# A minibinder against a bacterial Dam-replacing domain protein

## The starting design

The starting design is a 94-residue minibinder that rests its second and fourth helices against the target, a bacterial Dam-replacing domain protein. All structures and binding effects described here are predictions, and they may be mistaken.

Target sequence: MLACEKTGRDSPSLRGWTVDVLNAVRRLGKSRFSLQELYESEEDLKALHPQNQNVRAKIRQQLQILRDLGLLDFISPGEYSVRN

Starting binder: SNAKVASLLDQIQSLLAQVAAAPIEDVQSINEKVLDKVEEAEEQETSPKFVGKYQKAIDSLKEILKKKPNLSSFPKEEILYAIAIHEKLKAKAQ

Modelled complex:
């Protein structure tokens, strides 16, 4: 249970953060976007993750994860490019 | 409004003093509050009267990077982002 508790089932909240941010990026439909544009999804992400107390910080953290996965480039602070 | 921007910039100065004094493991959480405030200020109209306060925040953030060279990647990138927003706001205010 304890080890399986962390992975016993895929919680939408835990598994979904990276996917939810990626989906929000894809919904912009742009090859380049700003944090301000992605923040337009803040209320949607807050509804999906109601216990998170700083959605914007989480978005920034998830964008770094997406970059490390090869799905985005950081052009400059707060500006990103989508890789397909 | 001008009154809201002034309040946010004063809060940022207080938070930056806390970041400067904080151990490495606390920098990220405090600087995320700095980011919340400066992003809120970015949503407001600005004024040339704030140029000095934007510059003071920029100088404080750069000093934090200099004095804490062992920051891990994410908090360091968030400080660089905080600098970038303040630079943009300073440019808009001029």

On the binder's helix 2, Glu32 lies against target Ala57 and Leu35 against target Arg60. Binder Asp36 and Glu42 hydrogen-bond to target Asn54 and Gln36, respectively. Binder Glu39 forms salt bridges with target Arg56 and Arg60, and both touches and hydrogen-bonds to target Tyr39.

On helix 4, Phe74 covers target Arg60, Gln61 and Gln64, while binder Glu77 and Glu78 pair with target Arg67 and Arg60. Binder Tyr81 spans target Leu35, Arg60, Pro77 and Gly78, and binder Ala84 also meets that proline.

Mutations always refer to the binder. Each mutant is made from, and compared with, the best design so far, called the incumbent.

## L35Y/E39H/E43G

L35Y/E39H/E43G is predicted to be damaging. On helix 2, the new Tyr35 keeps contact with target Arg60 and reaches target Leu35, but His39 trades the salt bridges to target Arg56 and Arg60 for a hydrogen bond to target Gln36. Gly43 gives up a marginal contact, and binder Asp36 loses its hydrogen bond. The missing charge is a plausible cause, though the mutations cannot be separated.

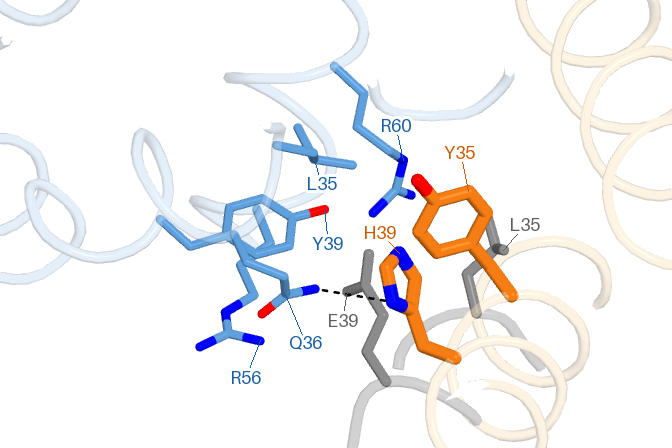
E39H and L35Y near target Leu35, Gln36, Tyr39, Arg56 and Arg60, with old side chains gray, new ones orange and target residues blue. These views use one predicted model apiece and draw its polar contacts as dashes; the text counts only contacts that most of the models share.

## L35K/L80M

L35K/L80M is computed to be strongly unfavorable, and yields no reliable bound structure. Binder Leu35 lay against target Arg60, so a lysine there may be repelled. Leu80, on helix 4, only grazed target Pro77, but its replacement could also contribute.

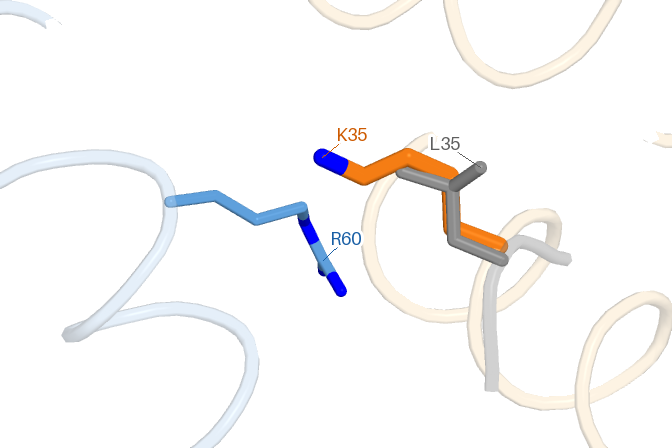
L35K beside target Arg60.

## E39L/E42R

The predicted effect of E39L/E42R is severely negative, and the binder cannot be placed with confidence. Leucine cannot reproduce the salt bridges of binder Glu39, and arginine replaces the glutamate that bonded to target Gln36. Making helix 2 more positive probably suits this arginine-rich site poorly.

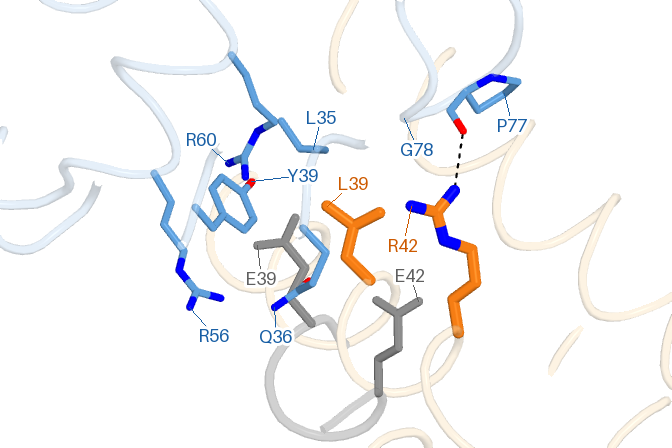
E39L and E42R with target residues including Gln36, Tyr39, Arg56 and Arg60.

## E39D/F74L/E77Y

E39D/F74L/E77Y comes out far behind in the prediction. It shortens the acid facing target Arg56, shrinks the side chain over target Arg60, Gln61 and Gln64, and removes the charge paired with target Arg67. Without a trustworthy pose, no single mutation can be blamed.

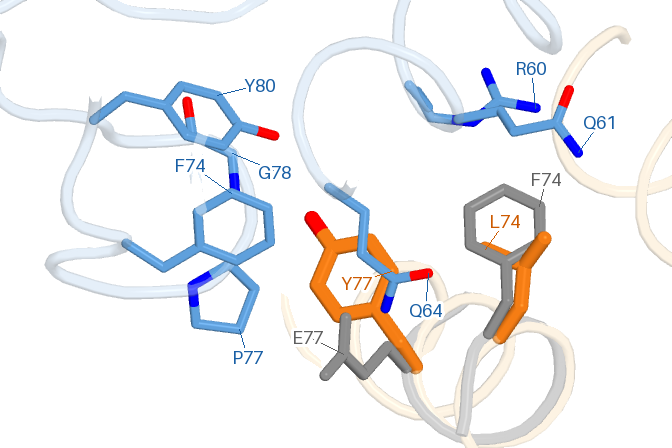
E77Y and F74L, with the mutant laid onto the earlier design's pose, near target Arg60, Gln61, Gln64 and Phe74.

## E32S/E43A/Y81K

E32S/E43A/Y81K is expected to reduce affinity sharply, and its binding mode is uncertain. Helix 2 loses the glutamates beside target Ala57 and Arg56, while helix 4 exchanges the broad ring of Tyr81 for a flexible, positive chain near target Arg60. That exchange looks the most disruptive, but it is not tested alone.

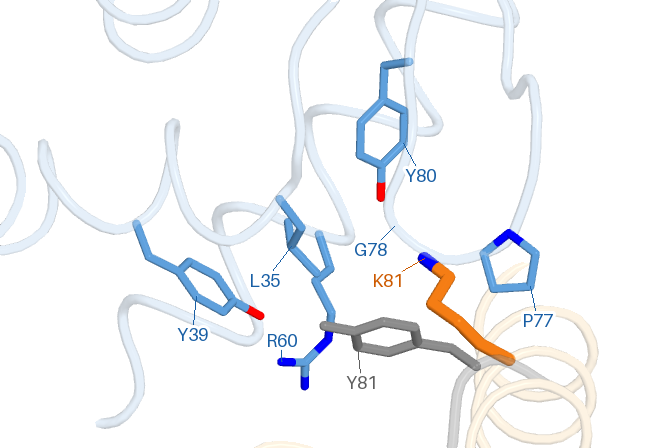
Y81K with target residues including Leu35, Arg60, Pro77 and Gly78.

## E39D

E39D alone is predicted to be advantageous. The shorter acid keeps the salt bridge to target Arg56 while letting go of target Tyr39 and Arg60. Elsewhere, binder Ser73 gains a hydrogen bond to target Gln64. Aspartate may hold the charge in place with less flexibility to surrender on binding. This mutant becomes the incumbent.

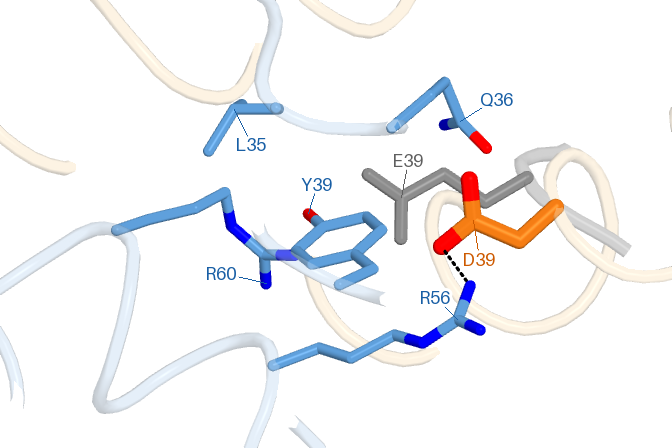
E39D with target Leu35, Gln36, Tyr39, Arg56 and Arg60.

## E43S/E77L

For E43S/E77L, the predicted effect is strongly negative. In the incumbent, binder Glu77 bonds to target Gln64 as well as Arg67. Leucine can do neither, and it lies against target Leu22, Leu71 and Val82 in a different pose. Ser43 stays clear of the target. New hydrophobic contacts need not be progress when the whole binder has moved.

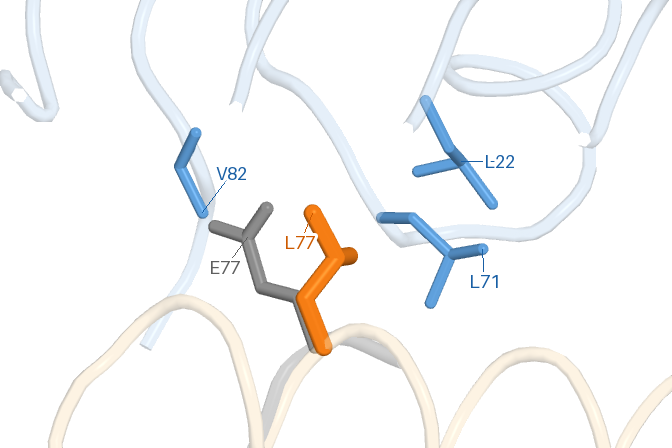
E77L near target Leu22, Leu71 and Val82, with the old binder laid onto the new pose.

## E77D

E77D is computed to be unfavorable. Aspartate retains the bonds to target Gln64 and Arg67, but binder Tyr81 loses contact with target Pro77. Perhaps reaching the same partners with a shorter side chain shifts helix 4.

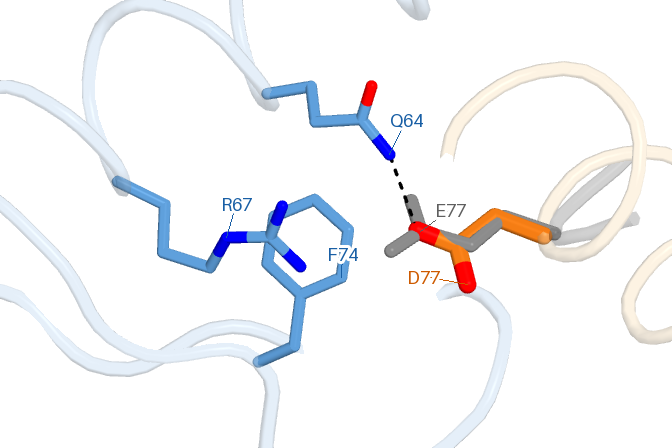
E77D with target Gln64, Arg67 and Phe74.

## L35S

L35S is predicted to be highly damaging. Serine hardly reaches target Arg60, and binder Phe74 loses that residue too. Binder Asp39 swings from target Arg56 to Tyr39 and Arg60, and the Ser73 hydrogen bond disappears. Arginine has a hydrocarbon stem beneath its charged tip, and leucine probably supports the interface by covering it.

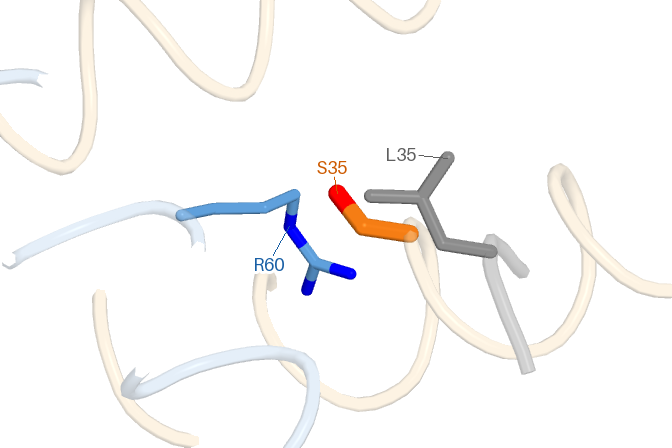
L35S beside target Arg60.

## F74L

F74L on its own falls far behind in the prediction. Leucine touches the same target residues as the ring did: Arg60, Gln61 and Gln64. However, binder Glu77 loses its bonds to target Gln64 and Arg67, and binder Tyr81 leaves target Arg60. The smaller side chain may alter how helix 4 sits.

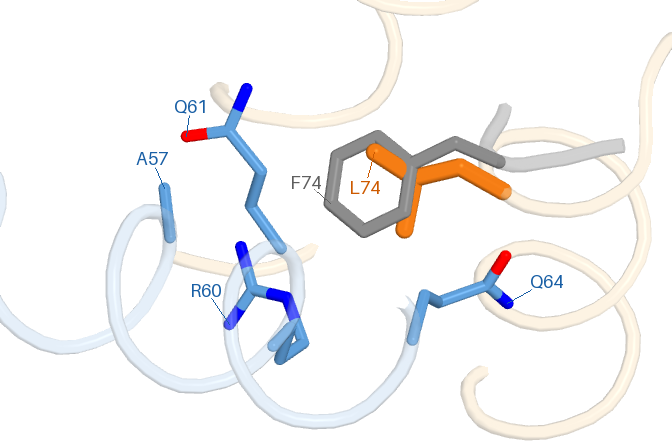
F74L with target Ala57, Arg60, Gln61 and Gln64.

## E32K/Y81F

E32K/Y81F is expected to reduce affinity greatly, and no dependable pose emerges. Phenylalanine lacks the hydroxyl with which binder Tyr81 hydrogen-bonds to target Gln36 in the incumbent. Lys32 reverses a charge beside target Ala57, close to the target's arginines. Either change could be responsible.

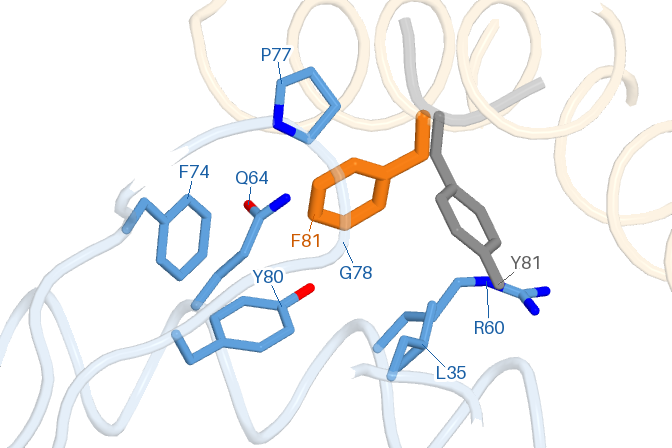
Y81F with target residues including Leu35, Arg60, Pro77 and Gly78.

## E43W/E77Y

E43W/E77Y is computed to be very unfavorable. Trp43, like the glutamate before it, only brushes target Arg56. Tyr77 abandons target Gln64 and Arg67, lies against target Phe74 and Pro77, and hydrogen-bonds to target Tyr80 and the backbone of Gly78. These new contacts apparently do not make up for removing both acids.

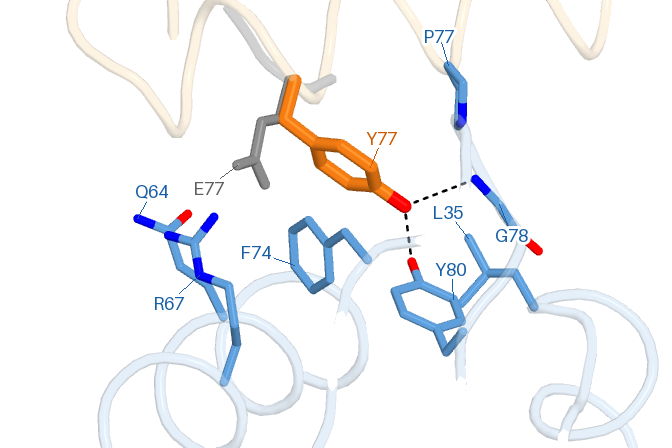
E77Y with target residues including Gln64, Arg67, Phe74, Pro77, Gly78 and Tyr80.

## E78S

The predicted effect of E78S is large and negative. Binder Glu78 both lies along target Arg60 and pairs with its charge, whereas serine makes no lasting contact. Binder Asp36 and Asp39 take up salt bridges to that arginine, and Tyr81 loses touch with it. The substitute bridges seem a poor replacement for the one from helix 4.

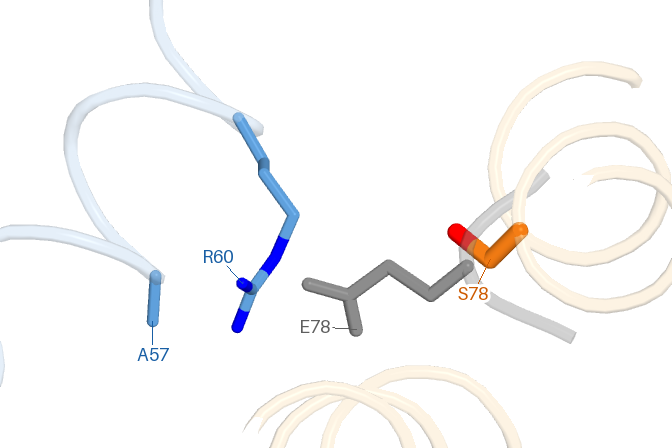
E78S with target Ala57 and Arg60.

## E42N/E78L

E42N/E78L is predicted to be severely damaging. Asn42 loses the hydrogen bond to target Gln36, and Leu78 touches target Arg60 without pairing with its charge. Again binder Asp36 and Asp39 turn to that arginine and Tyr81 leaves it. The resemblance to E78S suggests that bulk at position 78 cannot replace the acid.

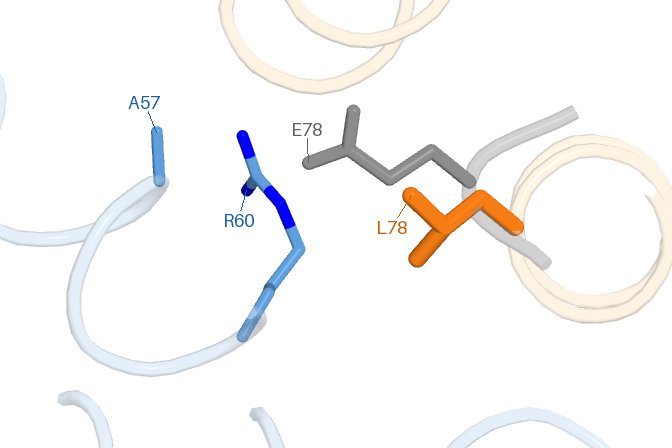
E78L with target Ala57 and Arg60.

## K37L/F74L

K37L/F74L comes out ahead in the prediction. Leu74 keeps the ring's partners, with the same losses at binder Glu77 and Tyr81 as before, but binder Ser73 now gains a hydrogen bond to target Arg67. Since F74L alone fared badly on the same incumbent, K37L makes the difference.

Neither lysine nor leucine at this helix 2 position steadily touches the target, so the contacts do not explain the rescue. Removing a positive charge or stabilizing the binder's fold are possibilities. Both mutations join E39D in the new incumbent.

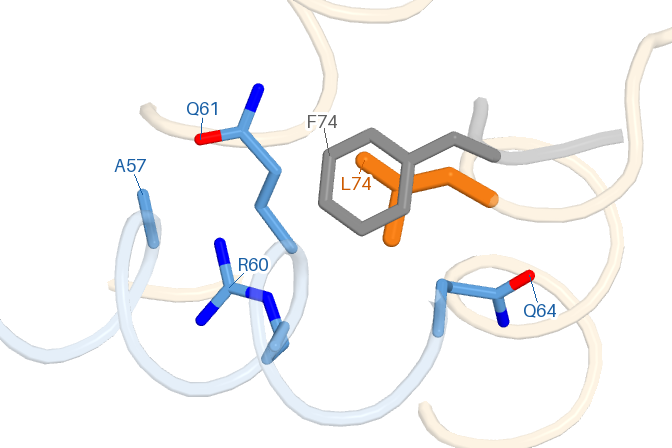
F74L with target Ala57, Arg60, Gln61 and Gln64.

## V5P/V51I/S73D

V5P/V51I/S73D is expected to enhance affinity. On helix 4, Asp73 replaces serine's hydrogen bonds to target Gln64 and Arg67 with a salt bridge to Arg67, restoring the acidic partner that arginine had lost. Positions 5 and 51, on helices 1 and 3, stay away from the target. The salt bridge is the likeliest explanation, although no mutant isolates it. All three mutations are carried forward.

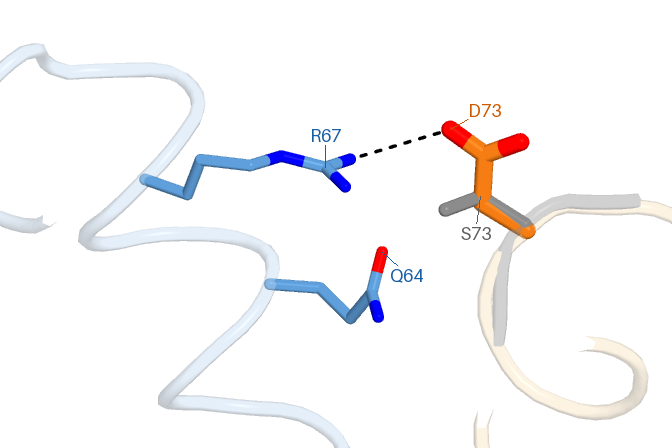
S73D with target Gln64 and Arg67.

## D39N

D39N is computed to be strongly unfavorable. Asparagine is nearly the size of aspartate but neutral, and the salt bridge to target Arg56 gives way to faint contacts with target Gln36, Tyr39 and Arg56. Binder Leu74 also slips off target Arg60. This close comparison points to charge as the important property at position 39.

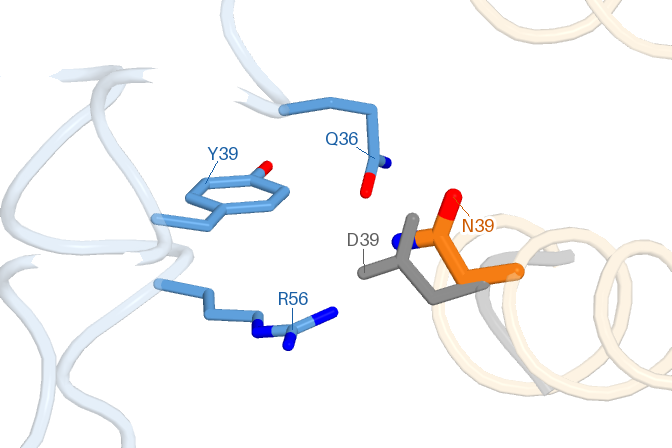
D39N with target Gln36, Tyr39 and Arg56.

## E42N

E42N is predicted to be tolerated, ranking about level with the incumbent, which stays in place. The hydrogen bond to target Gln36 fades to a light touch, so it appears dispensable. This also suggests that E78L drove the earlier E42N/E78L result, though the background has since changed.

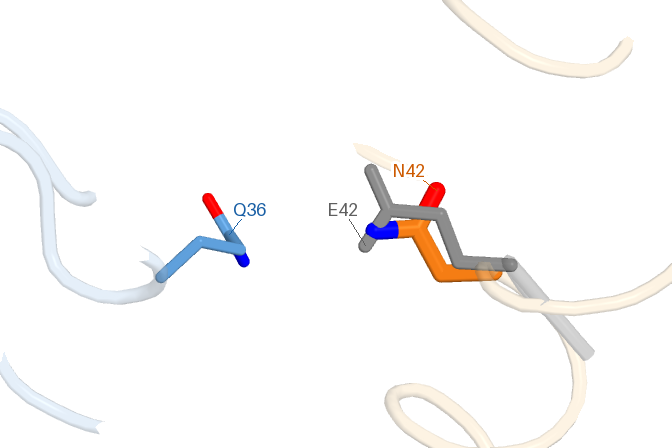
E42N beside target Gln36.

## The final design

The best design overall carries V5P/K37L/E39D/V51I/S73D/F74L. It comes out far ahead of the start in the prediction, with a confidently modelled interface.

Final binder: SNAKPASLLDQIQSLLAQVAAAPIEDVQSINEKVLDLVDEAEEQETSPKFIGKYQKAIDSLKEILKKKPNLSDLPKEEILYAIAIHEKLKAKAQ

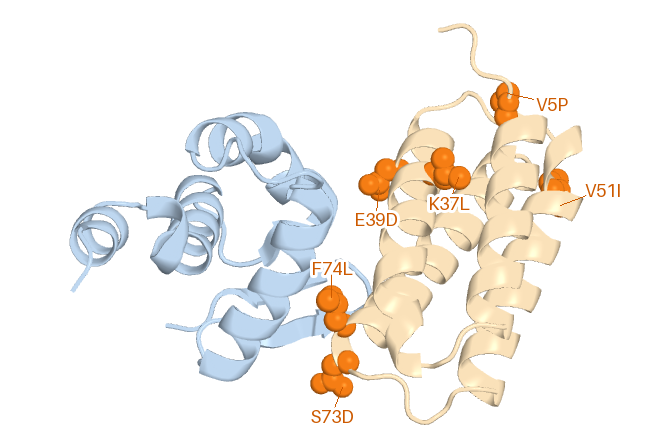
The final complex, with the target pale blue, the binder pale orange and side chains that differ from the start as orange spheres.

## What this target wants from a binder

The predictions favor acids facing the target's arginines. Binder position 39 pairs with target Arg56, with aspartate preferred over glutamate, and binder Glu78 pairs with target Arg60. Target Arg67 is met by binder Glu77 at first and by Asp73 in the end, when Glu77 rests against target Phe74.

They also favor nonpolar cover around target Arg60, from binder Leu35 and position 74, where leucine comes out ahead only together with K37L. Binder Tyr81 lies across target Leu35, Pro77 and Gly78 and hydrogen-bonds to target Gln36. It seems worth keeping, although it was never changed alone. Binder Glu42 appears more negotiable.

The predictions disfavor neutralizing positions 39 or 78 and putting serine at 35. Mutants that add positive charge at the interface, or replace Glu77 with leucine or tyrosine, also fare badly, though always alongside other mutations. Extra contacts are no substitute, in these models, for well-placed acids with nonpolar support.